# Mutating an antibody Fv against a bacterial transcriptional regulator

A helical glutamate sits at the center of the site on our target, a bacterial transcriptional regulator, and loops from both chains of an antibody Fv converge on it. Every structure and binding outcome here is computed, and none is measured.

Target sequence: MVLTRDFKETVKERAARDPAFAKAMLDEAATAFLNGEPHVARLILRDLVNASVGFEALAAQTNRPSKSLHRMLSEKGNPSMDNLAAIFGAVRERLGVSIVAHAVELA

Starting Fv: VH: QVQLVQSGAEVKKPGASVKVSCKAFGYTFNIGPIHWVRQAPGQGLEWVGWIYPLFPATRYAQKFQGRVTMTRDTSISTAYMELSRLRSDDTAVYYCARVDNREKGGFESWGQGTMVTVSS VL: DIQMTQSPSSVSASVGDRVTIACQASQYKRTFFNWYQQRPGKAPQLLIYKASSLESGVPSRFSGSGSGTDFTLTINSLQPEDFATYYCQQNSYSTSTFGGGTKLEIK

Co-folded model of the target and the binder:
Amino acid sequence: MVLTRDFKETVKERAARDPAFAKAMLDEAATAFLNGEPHVARLILRDLVNASVGFEALAAQTNRPSKSLHRMLSEKGNPSMDNLAAIFGAVRERLGVSIVAHAVELA
Amino acid sequence: QVQLVQSGAEVKKPGASVKVSCKAFGYTFNIGPIHWVRQAPGQGLEWVGWIYPLFPATRYAQKFQGRVTMTRDTSISTAYMELSRLRSDDTAVYYCARVDNREKGGFESWGQGTMVTVSS
Amino acid sequence: DIQMTQSPSSVSASVGDRVTIACQASQYKRTFFNWYQQRPGKAPQLLIYKASSLESGVPSRFSGSGSGTDFTLTINSLQPEDFATYYCQQNSYSTSTFGGGTKLEIK
Repeated sequence: MVLTRDFKETVKERAARDPAFAKAMLDEAATAFLNGEPHVARLILRDLVNASVGFEALAAQTNRPSKSLHRMLSEKGNPSMDNLAAIFGAVRERLGVSIVAHAVELA
Repeated sequence: QVQLVQSGAEVKKPGASVKVSCKAFGYTFNIGPIHWVRQAPGQGLEWVGWIYPLFPATRYAQKFQGRVTMTRDTSISTAYMELSRLRSDDTAVYYCARVDNREKGGFESWGQGTMVTVSS
Repeated sequence: DIQMTQSPSSVSASVGDRVTIACQASQYKRTFFNWYQQRPGKAPQLLIYKASSLESGVPSRFSGSGSGTDFTLTINSLQPEDFATYYCQQNSYSTSTFGGGTKLEIK
């Protein structure tokens, strides 16, 4: 008899099936980048690409080699502004969303 | 609403390690970091660091660099804080906490706390 | 690292009194600045965020003010339930620090 465990979902699986979760991840990637945590942003985008567009489709869509895109979104990657914008654009379009940034007054 | 449920009290000897868990519930819209904060008996709050539980990224307060390790298990929505080479002054309640609304910037959700006692 | 110096460390006051608690940052840096209330044996609770905004459910007798390096929490018309310890916090996107706390005792 096989024992049934409580199902625990991976981040990738959750992002693939739950549009609200994927949108929240995209929001967090943008927020992390704009607030000085770019390596967090790259890791979130990597997971979003894997859960949505896929690196092969992203490569075709952005006209960039898949290997280069993987490196850009690695922990030590350093994508250009244009490359980062293209990656955000592909993910945003696949999720059917637009991102609107709002500055919050600090004290 | 986000709920953070922590593991039970621990008693440790000096030199040992402790690993505290924090399981998150109800968190479908805000995937930001889990913070750890400690409070020694009769003393104030002290920020330990944060972990991004969905992606392993961490930041530790300088005081804890080299002794603290934060990890997670995404399959069970659980963050962990491990403190090594324990000393008696590590005796404290350890809390996990998070910012639920990023526009506020305050820790709105707190775990119930985990008492860690370090004594010989 | 920003240090937060909170004063006084304790205060005794009567019901109906006005109490002021101060918090000073060691250097000028705009951050998310918050106040917490902690009752004995309980986790802290967010009281004021962004220096002056009341968290939902917090009575209007609480107010916060300040910017830059000098911040104040004021409790007008002190009530018996206000007996607690109060903490200030600066919270940047990357790091956070708390003040040393102020224990408020009601006579």

Numbering runs sequentially along each chain. Binder residues are marked heavy or light, and all others belong to the target.

That glutamate is E28. In the starting model it accepts hydrogen bonds from heavy Y52 and light Y93 and pairs with heavy R102. Nearby, E37 meets heavy W50, heavy R59 and light S94. The heavy chain also covers a nonpolar helical surface that includes V11, F21, M25 and I44, while the light chain holds the target's C-terminal tail, V104 to A107.

We compare each mutant with its parent, the best design up to that point.

## Heavy P53L

Heavy P53L yields a far tighter predicted binder. Neither proline nor leucine at this CDR-H2 position keeps a steady contact with the target, but the neighbors adjust: target L43 now rests against heavy P56 instead of heavy F55. Proline restricts the backbone, so replacing it may let the loop settle more favorably. This mutant becomes the parent.

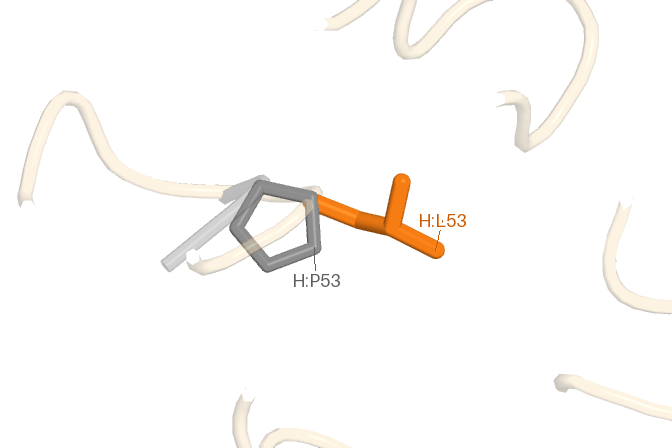
Heavy P53L, with no target residue near enough to draw; in close-ups the old side chain is gray, the new one orange and target residues blue. Throughout, dashed lines are the polar contacts of just the one model drawn; the discussion ignores those that don't recur across predictions.

## Light K29I

In predicted binding, light K29I is a step backward from the parent. This CDR-L1 lysine only grazes target A107, and isoleucine has no lasting contact. Light A51 picks up A107, but light R30 loses its salt bridge to E105 and its hydrogen bond and packing with L106. The lysine probably helps position its neighbor, and it stays.

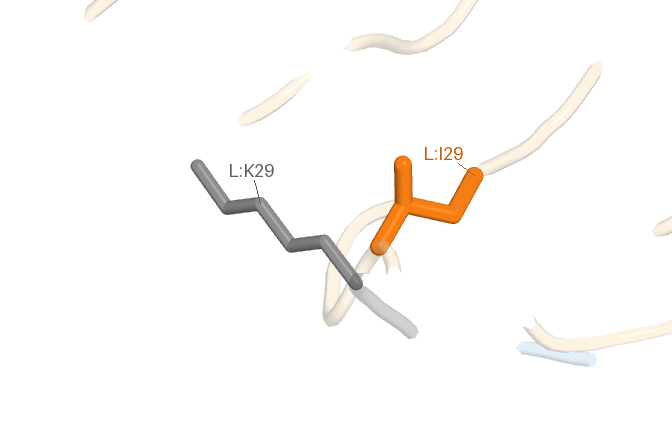
Light K29I, with no target residue near enough to draw.

## Heavy R102G

All told, the heavy R102G mutant is predicted to bind about as well as the parent. Glycine removes the salt bridge from CDR-H3 to target E28 and supplies nothing in its place. A salt bridge can be worth little overall, perhaps because both charges must shed water to form it. The parent is unchanged.

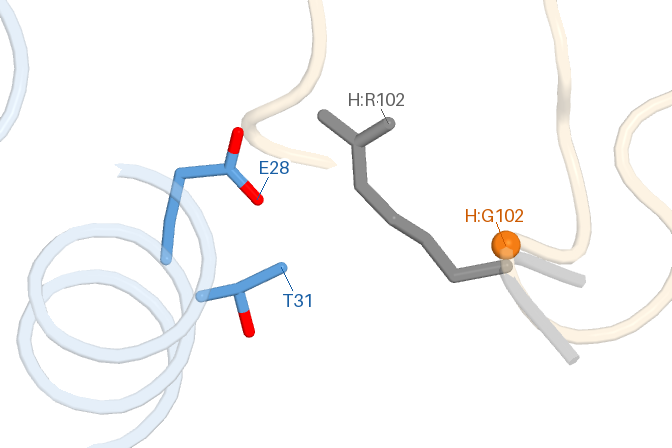
Heavy R102G beside target E28 and T31.

## Heavy R102K

With heavy R102K, predicted binding stays about where it was. Lysine preserves the positive charge and the salt bridge to target E28. Since even glycine is tolerated, this conservative mutation has little to lose. The parent keeps arginine.

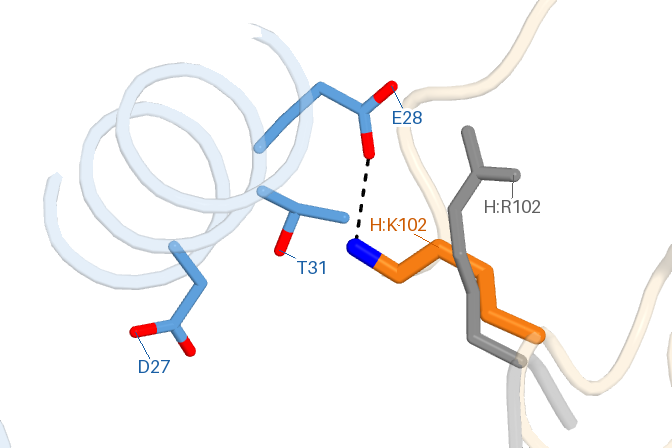
Heavy R102K with target D27, E28 and T31.

## Heavy R59K

Heavy R59K leaves computed target engagement comparable to the parent's. Arginine at this CDR-H2 position forms a salt bridge with target E37, and lysine does the same. The pairing evidently does not require arginine's broad guanidinium group. The mutation is not carried forward.

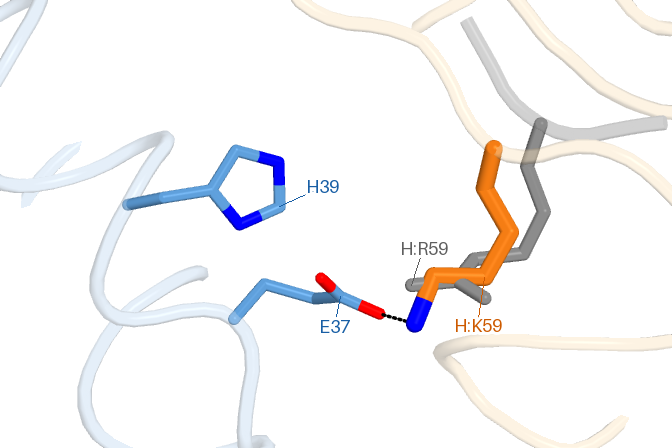
Heavy R59K near target E37 and H39.

## Heavy W50L

Heavy W50L yields a far looser predicted binder. The CDR-H2 tryptophan lies against target E37, whereas the smaller leucine makes no steady contact. That loss alone seems modest for so large a penalty, so the indole ring may also brace the surrounding loops. Tryptophan stays.

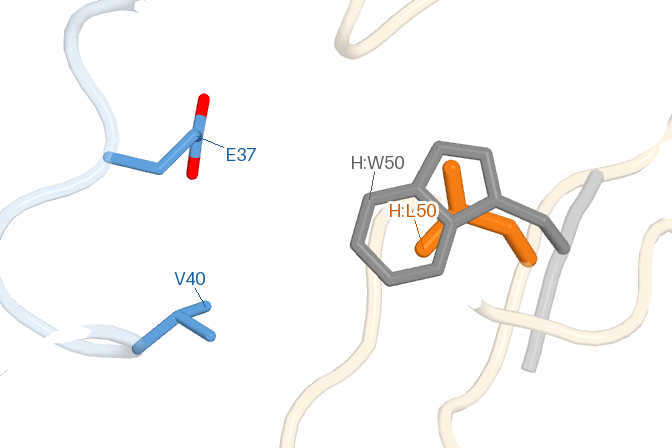
Heavy W50L with target E37 and V40.

## Light K50H

For predicted binding, light K50H is neither a gain nor a loss. This CDR-L2 lysine brushes target V104 and E105, and histidine brushes only V104. Light F32 also slips off V104, suggesting that this edge of the interface tolerates small rearrangements. The parent retains lysine.

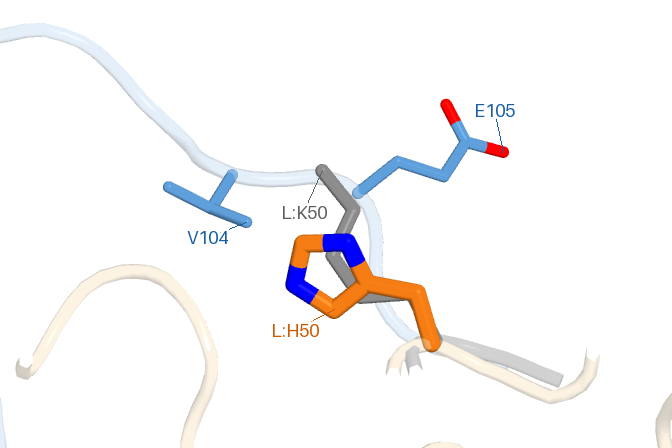
Light K50H beside target V104 and E105.

## Heavy R59L

On balance, the heavy R59L mutant is expected to bind much like the parent. Leucine gives up the salt bridge to target E37 and only skims that residue. Arginine, lysine and leucine thus fare alike, which implies that charge here contributes little. We continue with arginine.

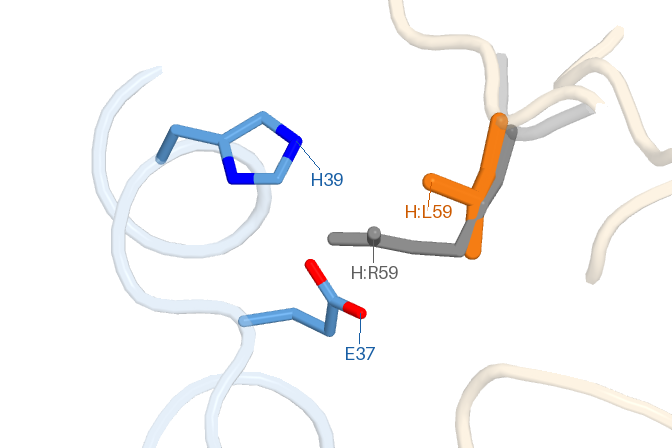
Heavy R59L near target E37 and H39.

## Heavy F55L

When it comes to heavy F55L, modelled binding holds level. In the parent, this CDR-H2 phenylalanine nestles against target M25 and I44. Leucine instead meets V40, L43 and I44, and heavy R59 adds packing against E37. This nonpolar patch appears to accept either an aromatic or an aliphatic partner. Phenylalanine remains.

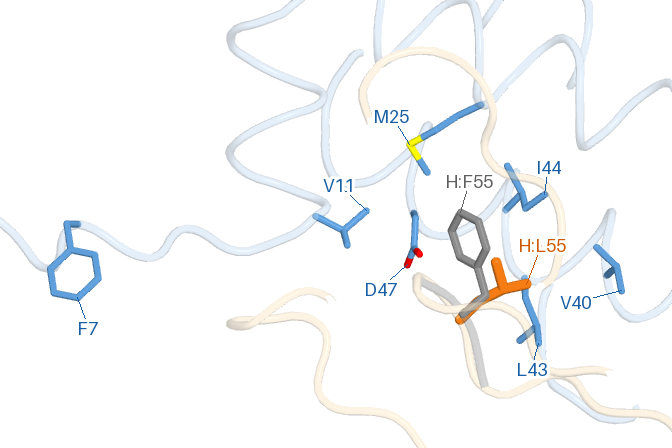
Heavy F55L among target residues including M25, V40, L43 and I44.

## Heavy F55E

Heavy F55E reduces predicted engagement relative to the parent. Glutamate reaches target L43 and I44, but it brings a negative charge close to D47, and heavy P56 loses L43. Because leucine is tolerated, the likely trouble is repulsion and a charge against nonpolar surface, more than the missing ring. The mutation is dropped.

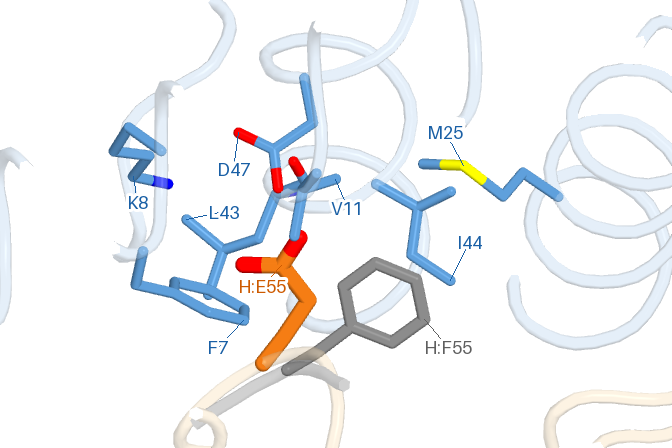
Heavy F55E among target residues including M25, L43, I44 and D47.

## Light Y93W

Light Y93W yields a binder predicted to be roughly equivalent to the parent. The CDR-L3 tyrosine spreads over target T31, A32, N35 and E37. Tryptophan keeps all of these but E37, while heavy W50 gains contact with V40. Either ring seems able to cover this surface, and tyrosine is retained.

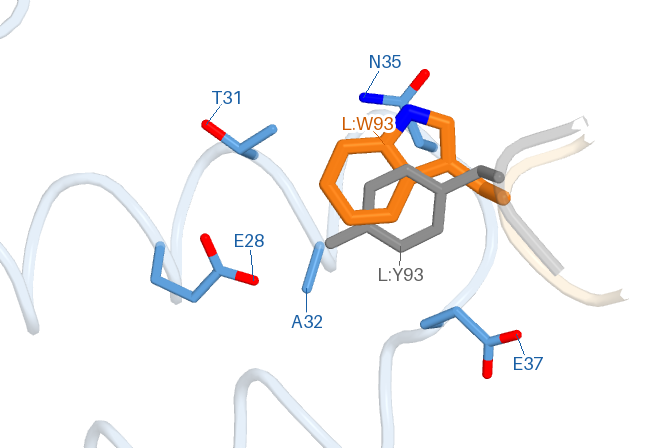
Light Y93W with target E28, T31, A32, N35 and E37.

## Heavy Y52F

In computed binding, heavy Y52F is a step backward. The CDR-H2 ring still sits against target E28 and V40, but without the hydroxyl it cannot hydrogen-bond to E28. So small a chemical change points to that bond as valuable, in contrast to the dispensable salt bridge from heavy R102 to the same glutamate. Tyrosine stays.

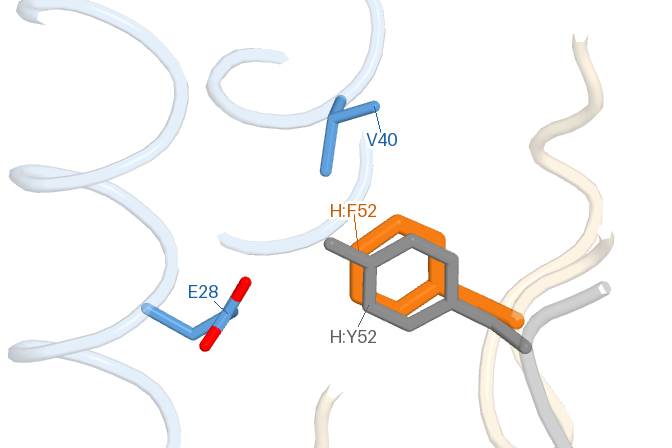
Heavy Y52F beside target E28 and V40.

## Heavy F29N

Overall, the heavy F29N mutant is predicted to bind more strongly. The CDR-H1 phenylalanine has no stable target contact, and asparagine only just reaches A24. Elsewhere, heavy R102 gains a hydrogen bond to target T31. These contacts do not clearly explain the gain, which may come from a change in loop shape. The new parent carries heavy P53L and heavy F29N.

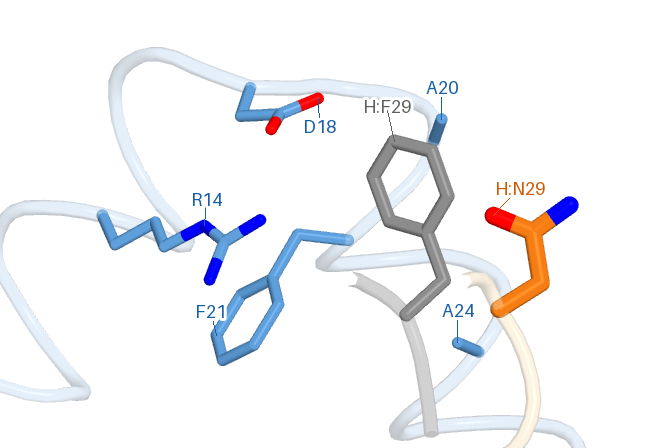
Heavy F29N with target R14, D18, A20, F21 and A24.

## Heavy L54F

With heavy L54F, predicted binding gets better. Leucine in CDR-H2 touches target V11 and F21, and the larger phenylalanine keeps both while extending to L3. Heavy V2 and heavy T28 also close against L3, and heavy T28 forms a backbone-to-backbone hydrogen bond with target M1, although heavy R102 loses its hydrogen bond to T31.

The ring plausibly completes a hydrophobic cluster that steadies the target's N-terminal segment. This mutation joins the parent.

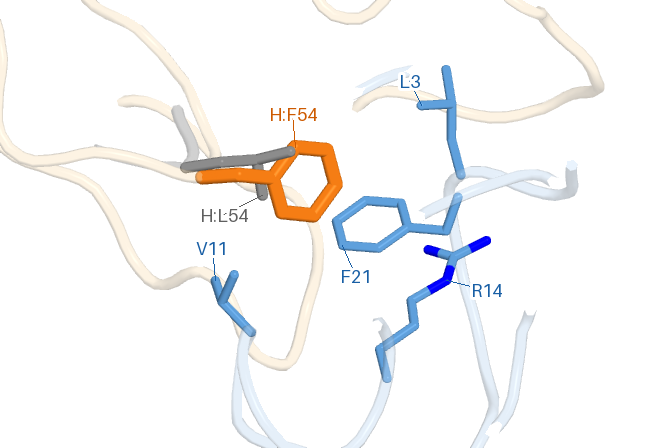
Heavy L54F with target L3, V11, R14 and F21.

## Light K50F

Light K50F lowers expected target engagement. In the current parent the lysine leans on target V104, and phenylalanine does too. The losses lie in the other chain, where packing disappears between heavy Y27 and target V2, heavy R102 and target T31, and heavy E103 and target H102. Histidine is tolerated in an earlier parent, so a larger, less polar ring may shift how the Fv sits. Lysine stays.

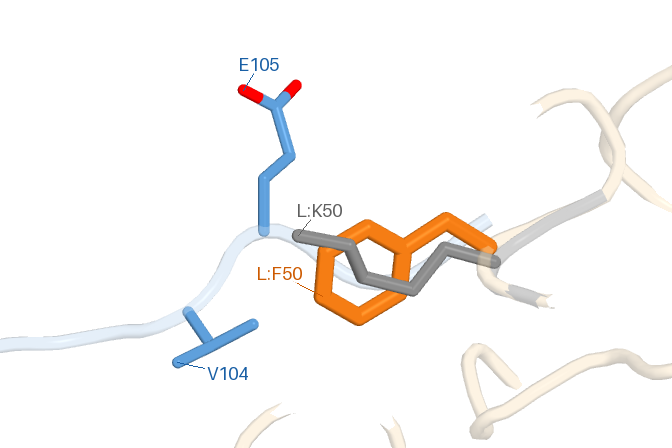
Light K50F beside target V104 and E105.

## Heavy E103Y

Heavy E103Y yields a looser binder in the prediction. The CDR-H3 glutamate hydrogen-bonds to target H102 and lies against H102 and V104, while tyrosine keeps only V104. Farther away, heavy V2 and heavy G26 release target L3, and heavy Y27 releases target V2. The carboxylate seems to suit the histidine, and replacing it with a bulky ring may unsettle both ends of the interface. Glutamate is kept.

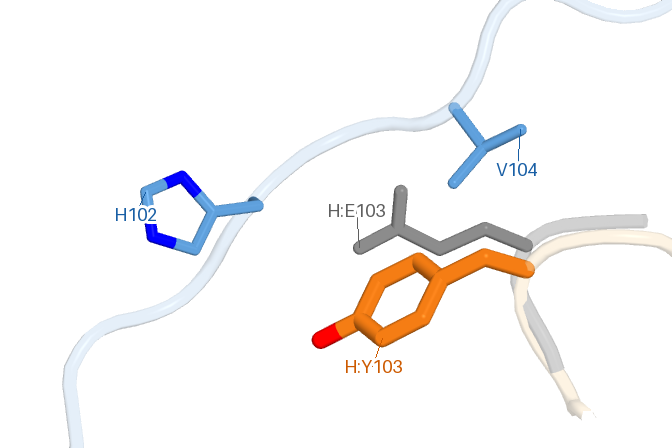
Heavy E103Y with target H102 and V104.

## Heavy R102K in the updated parent

In predicted binding, heavy R102K is again neither a gain nor a loss. Arginine now touches target T31 as well as pairing with E28, and lysine keeps only the salt bridge. The extra packing apparently adds little, and the parent is unchanged.

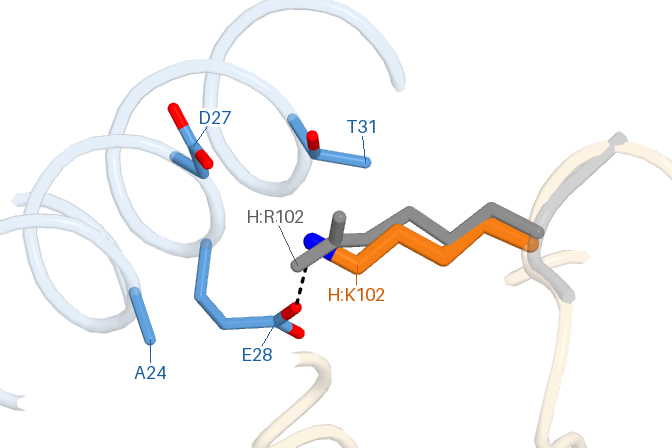
Heavy R102K with target A24, D27, E28 and T31.

## Light K29I in the updated parent

All told, the light K29I mutant is once more predicted to bind more weakly. The faint contact with target A107 disappears, and light A51 meets that residue instead. Light R30 loses its packing with L106, as do heavy R102 with T31 and heavy E103 with H102. Seeing light R30 disturbed in both parents supports an indirect role for the lysine, which stays.

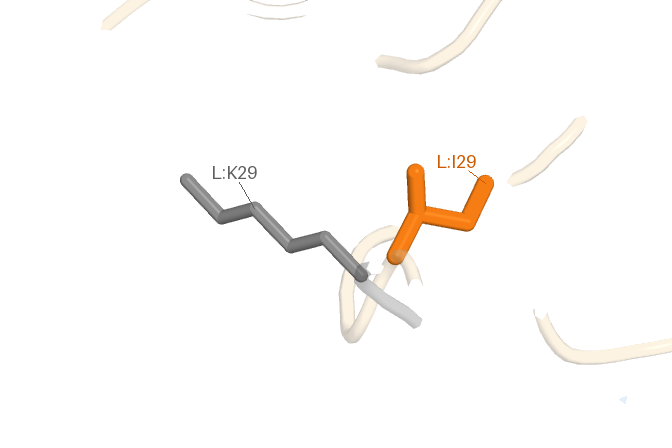
Light K29I in the updated parent, with no target residue near enough to draw.

## Heavy F29N, P53L and L54F together

The best design overall carries these three heavy-chain mutations. It is predicted to bind far better than the starting Fv, and its interface is modelled with confidence.

Final Fv: VH: QVQLVQSGAEVKKPGASVKVSCKAFGYTNNIGPIHWVRQAPGQGLEWVGWIYLFFPATRYAQKFQGRVTMTRDTSISTAYMELSRLRSDDTAVYYCARVDNREKGGFESWGQGTMVTVSS VL: DIQMTQSPSSVSASVGDRVTIACQASQYKRTFFNWYQQRPGKAPQLLIYKASSLESGVPSRFSGSGSGTDFTLTINSLQPEDFATYYCQQNSYSTSTFGGGTKLEIK

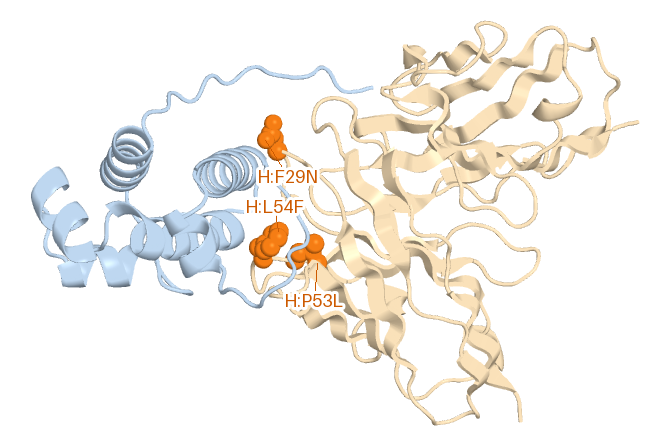
The whole final complex, with the target pale blue, the binder pale orange and side chains that differ from the start as orange spheres.

## What this target wants from a binder

At the center, the predictions favor a tyrosine hydroxyl at heavy 52 for target E28 and a large tryptophan ring at heavy 50. The salt bridges from heavy 59 and heavy 102 each appear dispensable where tested, and light 93 accepts either tyrosine or tryptophan.

On the nonpolar surface, they favor phenylalanine at heavy 54 against target L3, V11 and F21, and a hydrophobic side chain at heavy 55 against I44. Toward the target's C-terminus, they favor glutamate at heavy 103 for H102, lysine or histidine at light 50, and an undisturbed light R30 beside L106.

Positions with little direct contact matter too, probably by shaping loops: leucine is preferred at heavy 53, asparagine at heavy 29 and lysine at light 29.

The predictions argue against placing a negative charge near target D47, shrinking heavy W50 to leucine, removing the hydroxyl of heavy Y52, or introducing isoleucine at light 29, phenylalanine at light 50 or tyrosine at heavy 103.